The target is a Rid family hydrolase from Streptomycetaceae, and the binder is a nanobody, a single antibody domain. The site poses a chemical problem. Much of it is a nonpolar helix face, with A59, L62 and A66 in the middle, flanked by I70 and by the prolines P101 and P104. Yet polar and acidic groups, among them D55, Q56 and E73, sit close by. How does one small domain cover the greasy part without neglecting the polar part?

Structures and outcomes alike are computed: a model's judgement of the predicted interface, not a laboratory assay, settles every verdict, and whether any design really binds is unknown.

Residues are numbered sequentially along each chain shown.

Target: MTDITRIDPAELHPTSGYAHITVVEAGRTAHLAGQCPLDADEKLVGAGDLDAQIDQVVANALTALAAIGIGPERVVRSVVYVVGDRSEVLAGAWHRLAASPLAPALTTASTLLGVAALGYTGQLVEIDLTAALPG

Starting binder: QVQLQESGGGLVQPGGSLRLSCAASGRDFSNDFMSWFRQAPGKEREFVAVAVSEGGLAFYADSVQGRFTVSRDDAKNTVYLQMNSLKPEDTAVYYCAILALDKKRGARIYWGQGTQVTVSA

Computed backbone of the complex, before any changes:
């Protein structure tokens, strides 16, 4: 992976698996829509169950990446949205994502946010990914 | 009822190889992501590899890229992990994990019980 470079300046804090900076060589960029915990019929999976929703978001993100012939290791930017205002809930969501097959997507520049609500009724989690297509 | 059974773990010297297998039963896994995770003593469980489809895309953690190969045989409902150039840092319990895609029930992750891999001089 010589076209994606992770940089963690020594002056900044040690990270929890993500990178402070990701530099990408010029090329095609794939911008994924925020992946929501919906099944193929646009029905929420795991109402009231954050862990079940995370698992569905992982599946949907991997499916979208596979459709363009790439894996999560090509993700250069991630934003994770979690409904909630407690940092322990956010950390739990991060750890479940990092323990899933989507984990490589969380090794580049990443943001983890608590939000008041997401777009679908009952939605607790969403992940927004940007990927670099190989040259 | 979904069941996952790993095999192929053991003791190996640094630089050696092992091949892990995970036999799965209880559903059609052909549309599922089949993956491997590992957990070293005192560490959190971490992603190792995922096979998206038979003969198709596979993805790896940076720490194992180029040394490990994941594959699957959908006719046998089995996922494999070929581990080459093993290092002491690869010592862990290795878990098979299947991210099952169900159009009506949504995604679920099924876990095996794990198989120990020990790389020591």
């Amino acid at each position: 992976m010589t076209d994606i470079t992770r940089i963690d300046p020594a002056e900044l804090h040690p990270t929890s698996g993500y990178a402070h900076i990701t530099v990408v060589e010029a090329g095609r960029t794939a911008h994924l829509a925020g992946q929501c915990p919906l099944d193929a019929d646009e029905k929420l999976v795991g109402a009231g169950d954050l862990d079940a929703q995370i698992d569905q978001v992982v599946a949907n993100a991997l499916t979208a990446l596979a459709a363009i012939g790439i894996g999560p290791e090509r993700v250069v930017r991630s934003v994770v949205y979690v409904v909630g205002d407690r940092s322990e809930v956010l950390a739990g969501a991060w750890h479940r994502l990092a323990a899933s097959p989507l984990a490589p997507a969380l090794t580049t520049a990443s943001t983890l946010l608590g939000v008041a609500a997401l777009g679908y009724t009952g939605q607790l989690v969403e992940i927004d990914l940007t990927a670099a297509l190989p040259g | 009822q979904v069941q996952l059974q790993e095999s192929g773990g053991g003791l190996v010297q640094p630089g050696g190889s092992l091949r892990l297998s995970c036999a799965a039963s209880g559903r059609d896994f052909s549309n599922d992501f089949m993956s491997w995770f590992r957990q070293a003593p005192g560490k959190e469980r971490e992603f190792v590899a995922v096979a998206v489809s038979e003969g198709g895309l596979a993805f790896y953690a940076d720490s194992v890229q180029g040394r490990f190969t994941v594959s699957r045989d959908d006719a046998k409902n089995t996922v494999y992990l070929q581990m080459n150039s093993l290092k002491p840092e690869d010592t862990a319990v290795y878990y098979c994990a299947i991210l099952a895609l169900d159009k009506k029930r949504g995604a679920r992750i099924y876990w095996g019980q794990g198989t120990q891999v020990t790389v020591s001089a």

In the starting model, the binder's first loop, CDR1, places F33 on the target's A59 and L62. CDR2 sets L57 on A66, and F59 on I70, G71 and E73. CDR3 brings L99 to V58 and A59, L101 to A59, A107 to D55 and Q56, and I109 to D55. Framework residues F37 and F47 cover the target's A99 to P101 stretch and P104. This design is the first incumbent; each candidate is judged against the incumbent of its moment.

Q: True or false: F33->L with F59->N strengthens predicted binding to the target.

A: False; predicted binding gets much weaker, and the incumbent stays. F33 covers the target's A59 and L62, while F59 lies on I70, G71 and E73. The model finds no dependable placement for the mutant, so its new contacts cannot be read. Both mutations remove an aromatic ring, and asparagine is also polar, which probably suits nonpolar I70 poorly. The pair does not show which loss matters more.

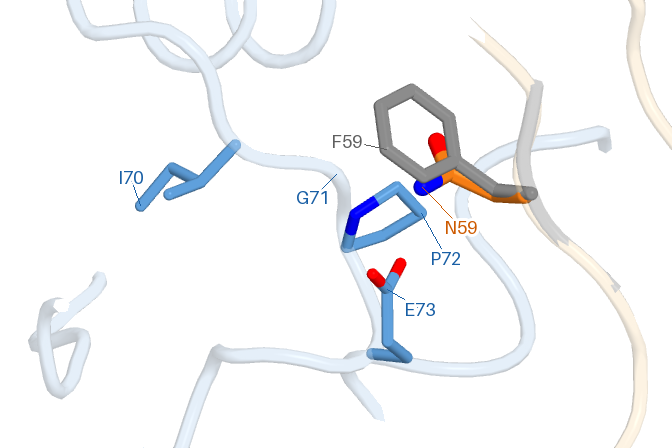
F59->N laid onto the earlier design's pose, with the old side chain in gray, the new one in orange and the target's I70, G71, P72 and E73 in blue. Throughout, dashed lines are the polar contacts of just the one model drawn; the text goes by what most predictions agree on, which may be fewer bonds.

Q: I'd be much obliged if you could tell me whether F33->G with L101->V improves the predicted affinity of this binder.

A: No, predicted affinity drops a long way, and the incumbent is unchanged. Glycine has no side chain to replace the ring that F33 lays on the target's A59 and L62. In CDR3, L101 rests on A59, and valine is a shorter nonpolar substitute. Lost bulk is the likely common thread, but the complex is not modelled reliably enough to divide the blame.

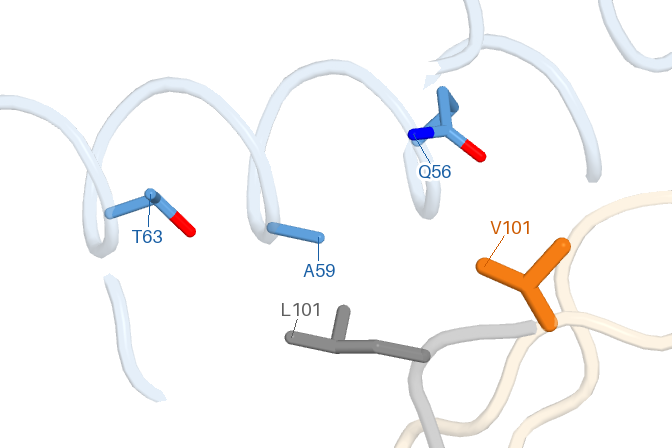
L101->V laid onto the earlier design's pose, beside the target's Q56, A59 and T63.

Q: What happens to predicted affinity when F33->K and L99->V are introduced into the binder?

A: Predicted affinity falls sharply; the incumbent holds. F33 again gives up its packing on the target's A59 and L62, this time to a charged side chain, while L99 in CDR3 gives up its leucine packing on V58 and A59. A positive charge is probably a poor replacement for an aromatic ring on so nonpolar a patch. Valine at 99 keeps the greasy character but is smaller, and its own share of the damage is unknown.

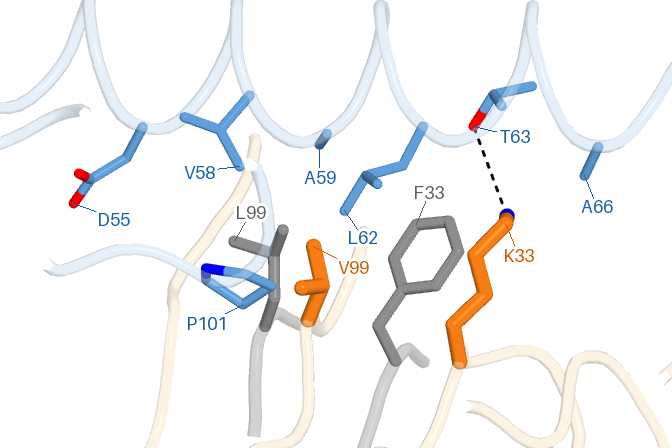
L99->V and F33->K near the target's D55, V58, A59, L62, T63, A66 and P101.

Q: Report the expected binding outcome of R105->E with I109->Y, relative to the incumbent.

A: Likely improved, and this candidate becomes the incumbent. Both residues are in CDR3. Residue 105 only skims the target's V45, before and after. At 109, isoleucine packs on D55 alone, whereas tyrosine reaches both D55 and P101. Its larger aromatic side chain plausibly helps by covering the proline. Elsewhere F47 gains S100, L57 gains I70, and F59 trades I70 for L62. Since the mutations arrive together, neither earns sole credit.

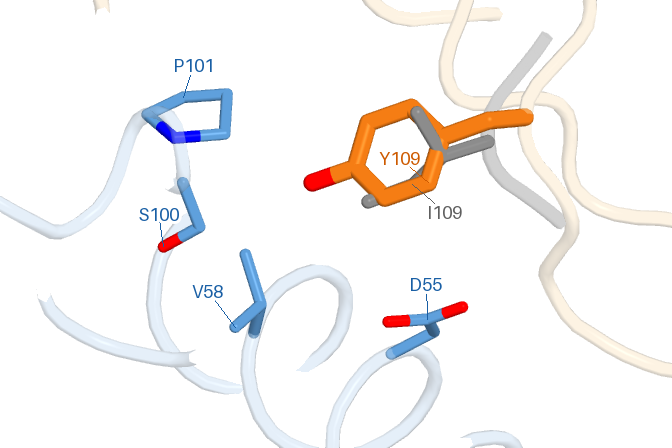
I109->Y near the target's D55, V58, S100 and P101.

Q: True or false: F59->L with Y109->I strengthens predicted binding to the target.

A: False; predicted binding becomes far weaker, and the incumbent stays. In CDR2, F59 now covers the target's L62, G71, P72 and P101; Y109 covers D55 and P101. Leucine and isoleucine are both nonpolar, so greasiness is kept while two aromatic rings vanish. That loss of aromatic surface is a reasonable suspect, though the model offers no trustworthy pose to confirm it, and the two changes cannot be separated.

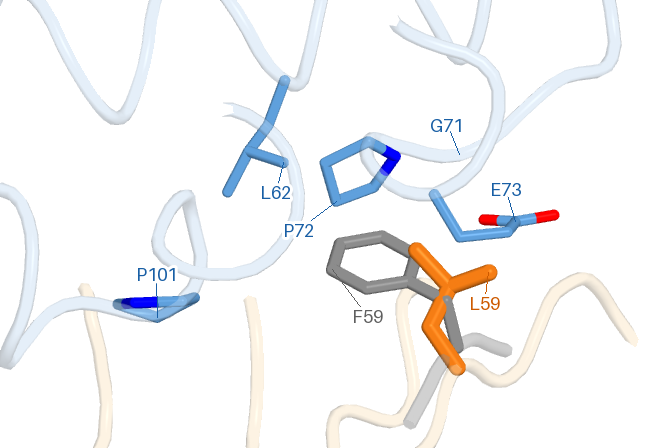
F59->L near the target's L62, G71, P72, E73 and P101.

Q: I'd be much obliged if you could tell me whether L57->Y with L99->K improves the predicted affinity of this binder.

A: No, predicted affinity drops heavily, and the incumbent remains. L57, in CDR2, packs on the target's A66, G69 and I70; L99, in CDR3, packs on A59. Lysine brings a charge to a position where leucine met a nonpolar alanine, a likely mismatch. Whether tyrosine at 57 also hurts stays open, because the two come together and the mutant's contacts are not confidently predicted.

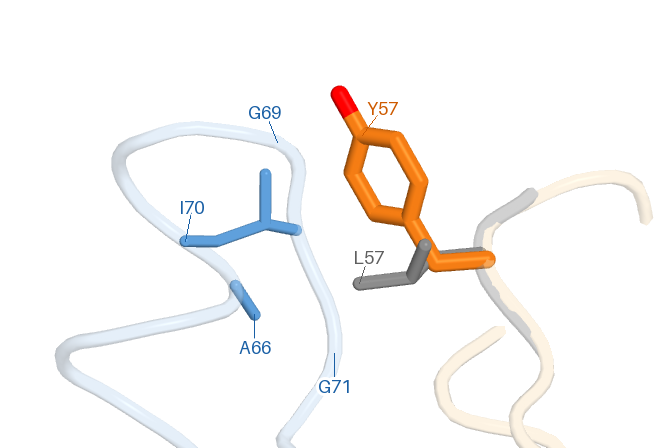
L57->Y laid onto the earlier design's pose, beside the target's A66, G69, I70 and G71.

Q: What happens to predicted affinity when V50->G is introduced into the binder?

A: Predicted affinity falls sharply, and the incumbent is kept. V50 sits in CDR2 and packs on the target's P101. Glycine has no side chain with which to do the same, so lost nonpolar contact is the probable cause. This mutation stands alone, so the verdict belongs to it, at least in this version of the binder.

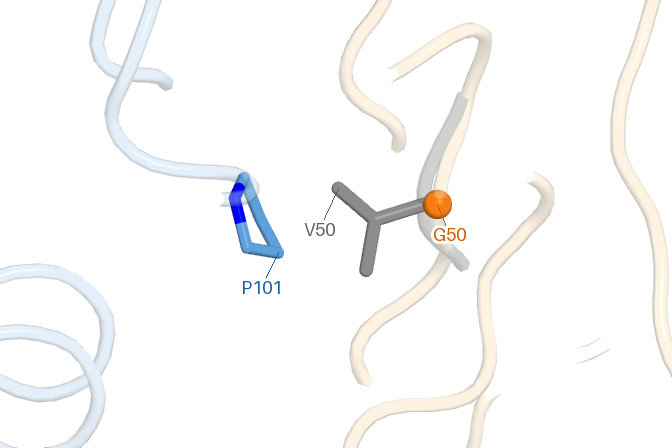
V50->G laid onto the earlier design's pose, beside the target's P101.

Q: Report the expected binding outcome of S35->G with L57->H, relative to the incumbent.

A: Likely improved, and the incumbent changes. S35, in CDR1, has no lasting contact with the target, and neither does its glycine replacement. At 57, leucine's packing on the target's A66, G69 and I70 gives way to histidine's packing on I70, plus side-chain hydrogen bonds to E73 and to the backbone of G71. Gaining polar partners while keeping I70 is the plausible benefit. F59 loses G71, and any indirect effect of S35->G remains untested.

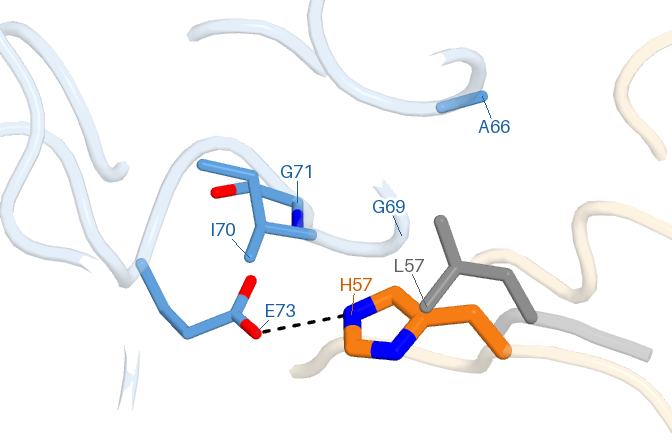
L57->H near the target's A66, G69, I70, G71 and E73.

Q: True or false: F33->V with L101->V strengthens predicted binding to the target.

A: False; predicted binding is much weaker, and the incumbent stands. F33 now packs on the target's L62, and L101 on A59. Valine is nonpolar at both places but smaller than either original, so reduced coverage is the likely trouble. No dependable pose emerges to show what remains, and the combination cannot say which valine costs more.

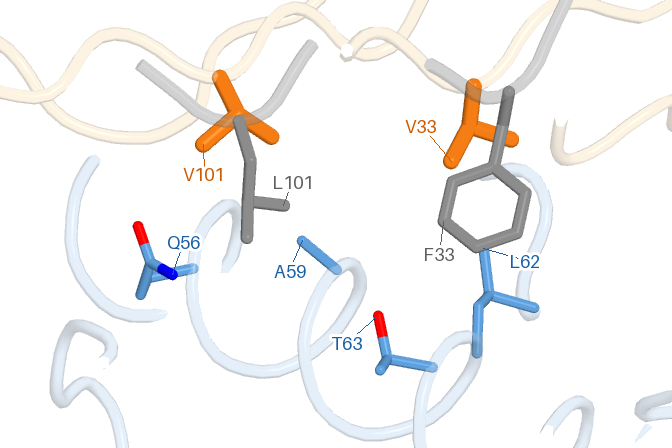
F33->V and L101->V near the target's Q56, A59, L62 and T63.

Q: I'd be much obliged if you could tell me whether A107->G improves the predicted affinity of this binder.

A: No, predicted affinity drops a long way, and the incumbent survives. A107, in CDR3, packs on the target's Q56 and also hydrogen-bonds to it through its own backbone. Glycine still has a backbone, but lacks the methyl group and is more flexible, which may make this stretch harder to hold in place. With one mutation, the loss is clearly its own, even though the new contacts cannot be read.

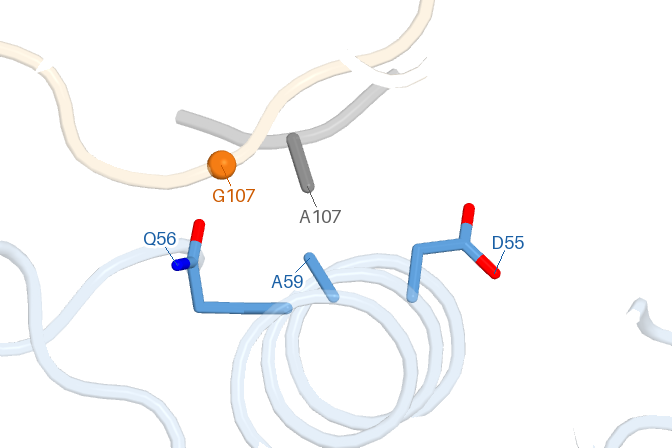
A107->G near the target's D55, Q56 and A59.

Q: What happens to predicted affinity when V50->G and Y109->L are introduced into the binder?

A: Predicted affinity rises, and this candidate becomes the incumbent. V50 gives up the target's P101, and Y109 gives up D55 and P101; neither replacement makes a lasting contact. Meanwhile F33 gains P101, H57 gains packing on E73, and L99 gains V58, while F59 loses P101. Perhaps the smaller side chains let their neighbors settle better, but the contacts do not prove it. V50->G fared badly alone, yet here both its partner and the surrounding binder differ.

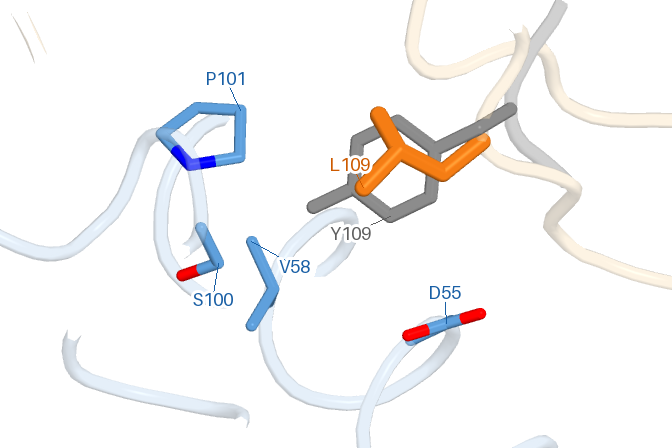
Y109->L near the target's D55, V58, S100 and P101.

Q: Report the expected binding outcome of G106->Y, relative to the incumbent.

A: Likely impaired, so the incumbent stays. G106, in CDR3, merely brushes the target's V45 and Q56. Tyrosine packs on V45, G46 and A52, and L109 picks up P101 as well. On contacts alone this should look better, so they do not explain the decline. More touching is not automatically better binding.

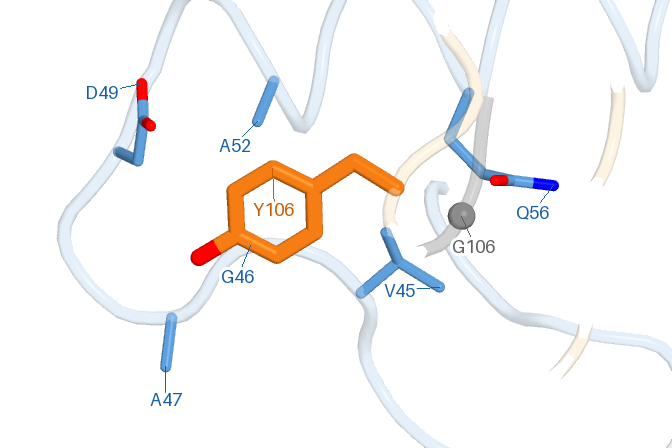
G106->Y near the target's V45, G46, A47, D49, A52 and Q56.

Q: True or false: H57->L with L109->I strengthens predicted binding to the target.

A: False; predicted binding gets far weaker, and the incumbent holds. Leucine at 57 regains packing on the target's A66, G69 and I70, but cannot make histidine's side-chain hydrogen bonds to E73 and the G71 backbone. Losing those polar links is a plausible cost. Isoleucine at 109 adds packing on D55, an acidic residue that offers little to a greasy side chain. The drop belongs to the pair.

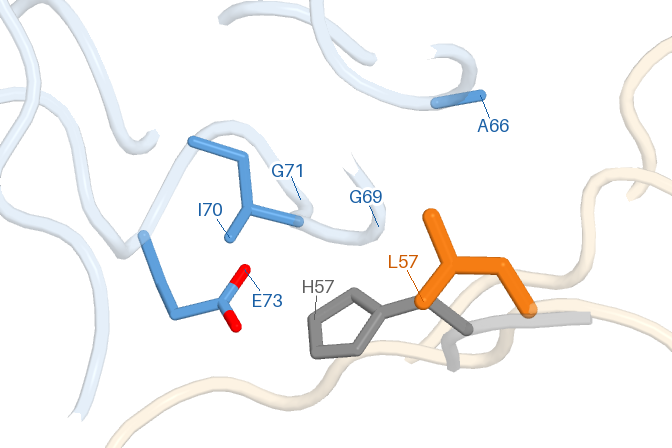
H57->L near the target's A66, G69, I70, G71 and E73.

Q: I'd be much obliged if you could tell me whether L101->R improves the predicted affinity of this binder.

A: Yes, predicted affinity improves, and arginine joins the incumbent. L101 packs on the target's A59 and does nothing more. R101 keeps that packing and adds side-chain hydrogen bonds to N60, T63 and the backbone of A59. A long, polar side chain probably suits this spot because it can serve both kinds of surface. L109 also gains P101, while A107 loses D55. The mutation is alone, so the gain is its own.

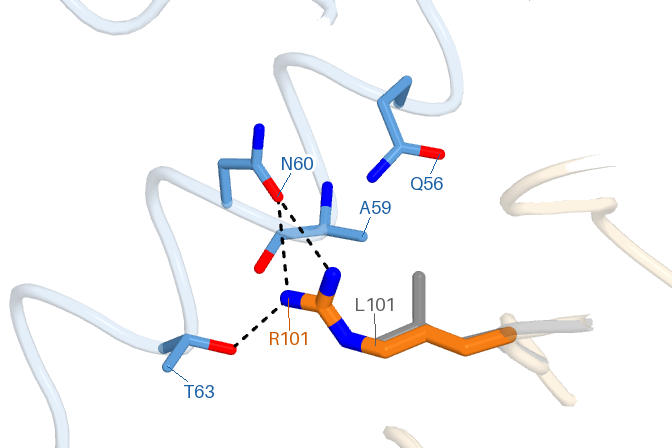
L101->R near the target's Q56, A59, N60 and T63.

Q: What happens to predicted affinity when L99->F and L109->Y are introduced into the binder?

A: Predicted affinity falls, and the incumbent stays. F99 keeps the target's V58 and A59 and adds D55 and P101; Y109 keeps P101 and adds S100. But F33 and F59 both lose L62. The larger rings may crowd those neighbors away, an inference that fits the lost contacts. Which ring is responsible remains unresolved.

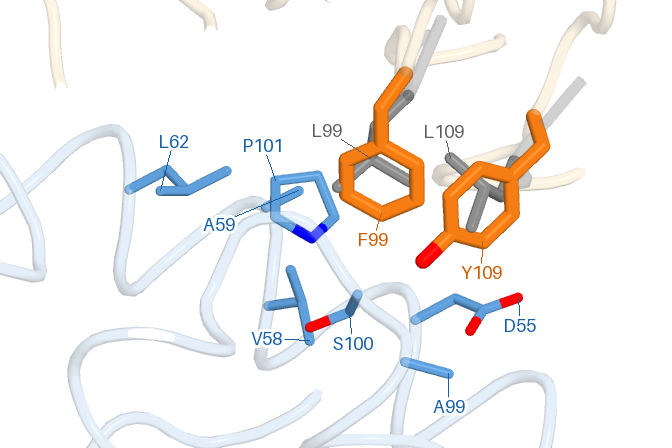
L99->F and L109->Y near the target's D55, V58, A59, L62, A99, S100 and P101.

Q: Report the expected binding outcome of R101->P, relative to the incumbent.

A: Likely impaired, and severely; the incumbent keeps its arginine. R101's packing on the target's A59 disappears, along with its hydrogen bonds to N60, T63 and the A59 backbone. Proline's short, nonpolar side chain cannot replace them, which probably accounts for much of the loss. L109 also lets go of P101. Nothing else is mutated, so this is a clean test.

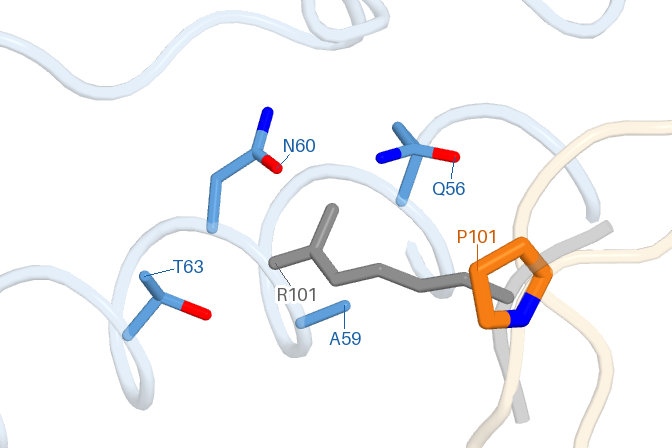
R101->P near the target's Q56, A59, N60 and T63.

The best design overall is therefore the one carrying S35->G, V50->G, L57->H, L101->R, R105->E and I109->L. It is predicted to be far better than the start, with a confidently modelled interface.

Final binder: QVQLQESGGGLVQPGGSLRLSCAASGRDFSNDFMGWFRQAPGKEREFVAGAVSEGGHAFYADSVQGRFTVSRDDAKNTVYLQMNSLKPEDTAVYYCAILARDKKEGARLYWGQGTQVTVSA

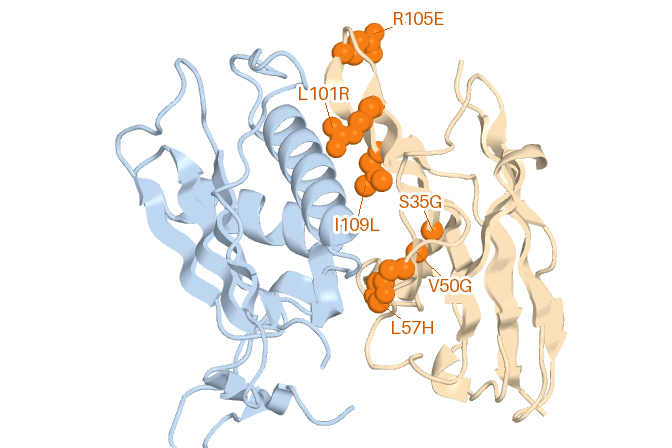
The whole final complex, with the target in pale blue, the binder in pale orange and the side chains that differ from the start as orange spheres.

What does this target want from a binder? The predictions favor an aromatic core with polar contacts around it. Keep phenylalanine at 33: leucine, glycine, lysine and valine all accompany large losses, though always with a second mutation. Keep it at 59 too, where asparagine and leucine fare badly, again in pairs. At 99, a medium-sized nonpolar leucine looks safest; valine, lysine and phenylalanine each appear in losing pairs.

Position 101 gives the clearest lesson: a long side chain that packs on the target's A59 and hydrogen-bonds to N60 and T63 is favored, and proline is to be avoided. At 57, histidine's bonds to E73 and the G71 backbone look valuable, though its partners blur the proof. Alanine at 107 should stay, since glycine alone costs much. Leave 106 as glycine, because tyrosine's extra contacts bring no predicted benefit. Positions 50 and 109 depend on context: glycine at 50 fails in one setting and belongs to a winning pair in another, and leucine at 109 works in the final design although tyrosine served an earlier one. Judge those two together with their neighbors.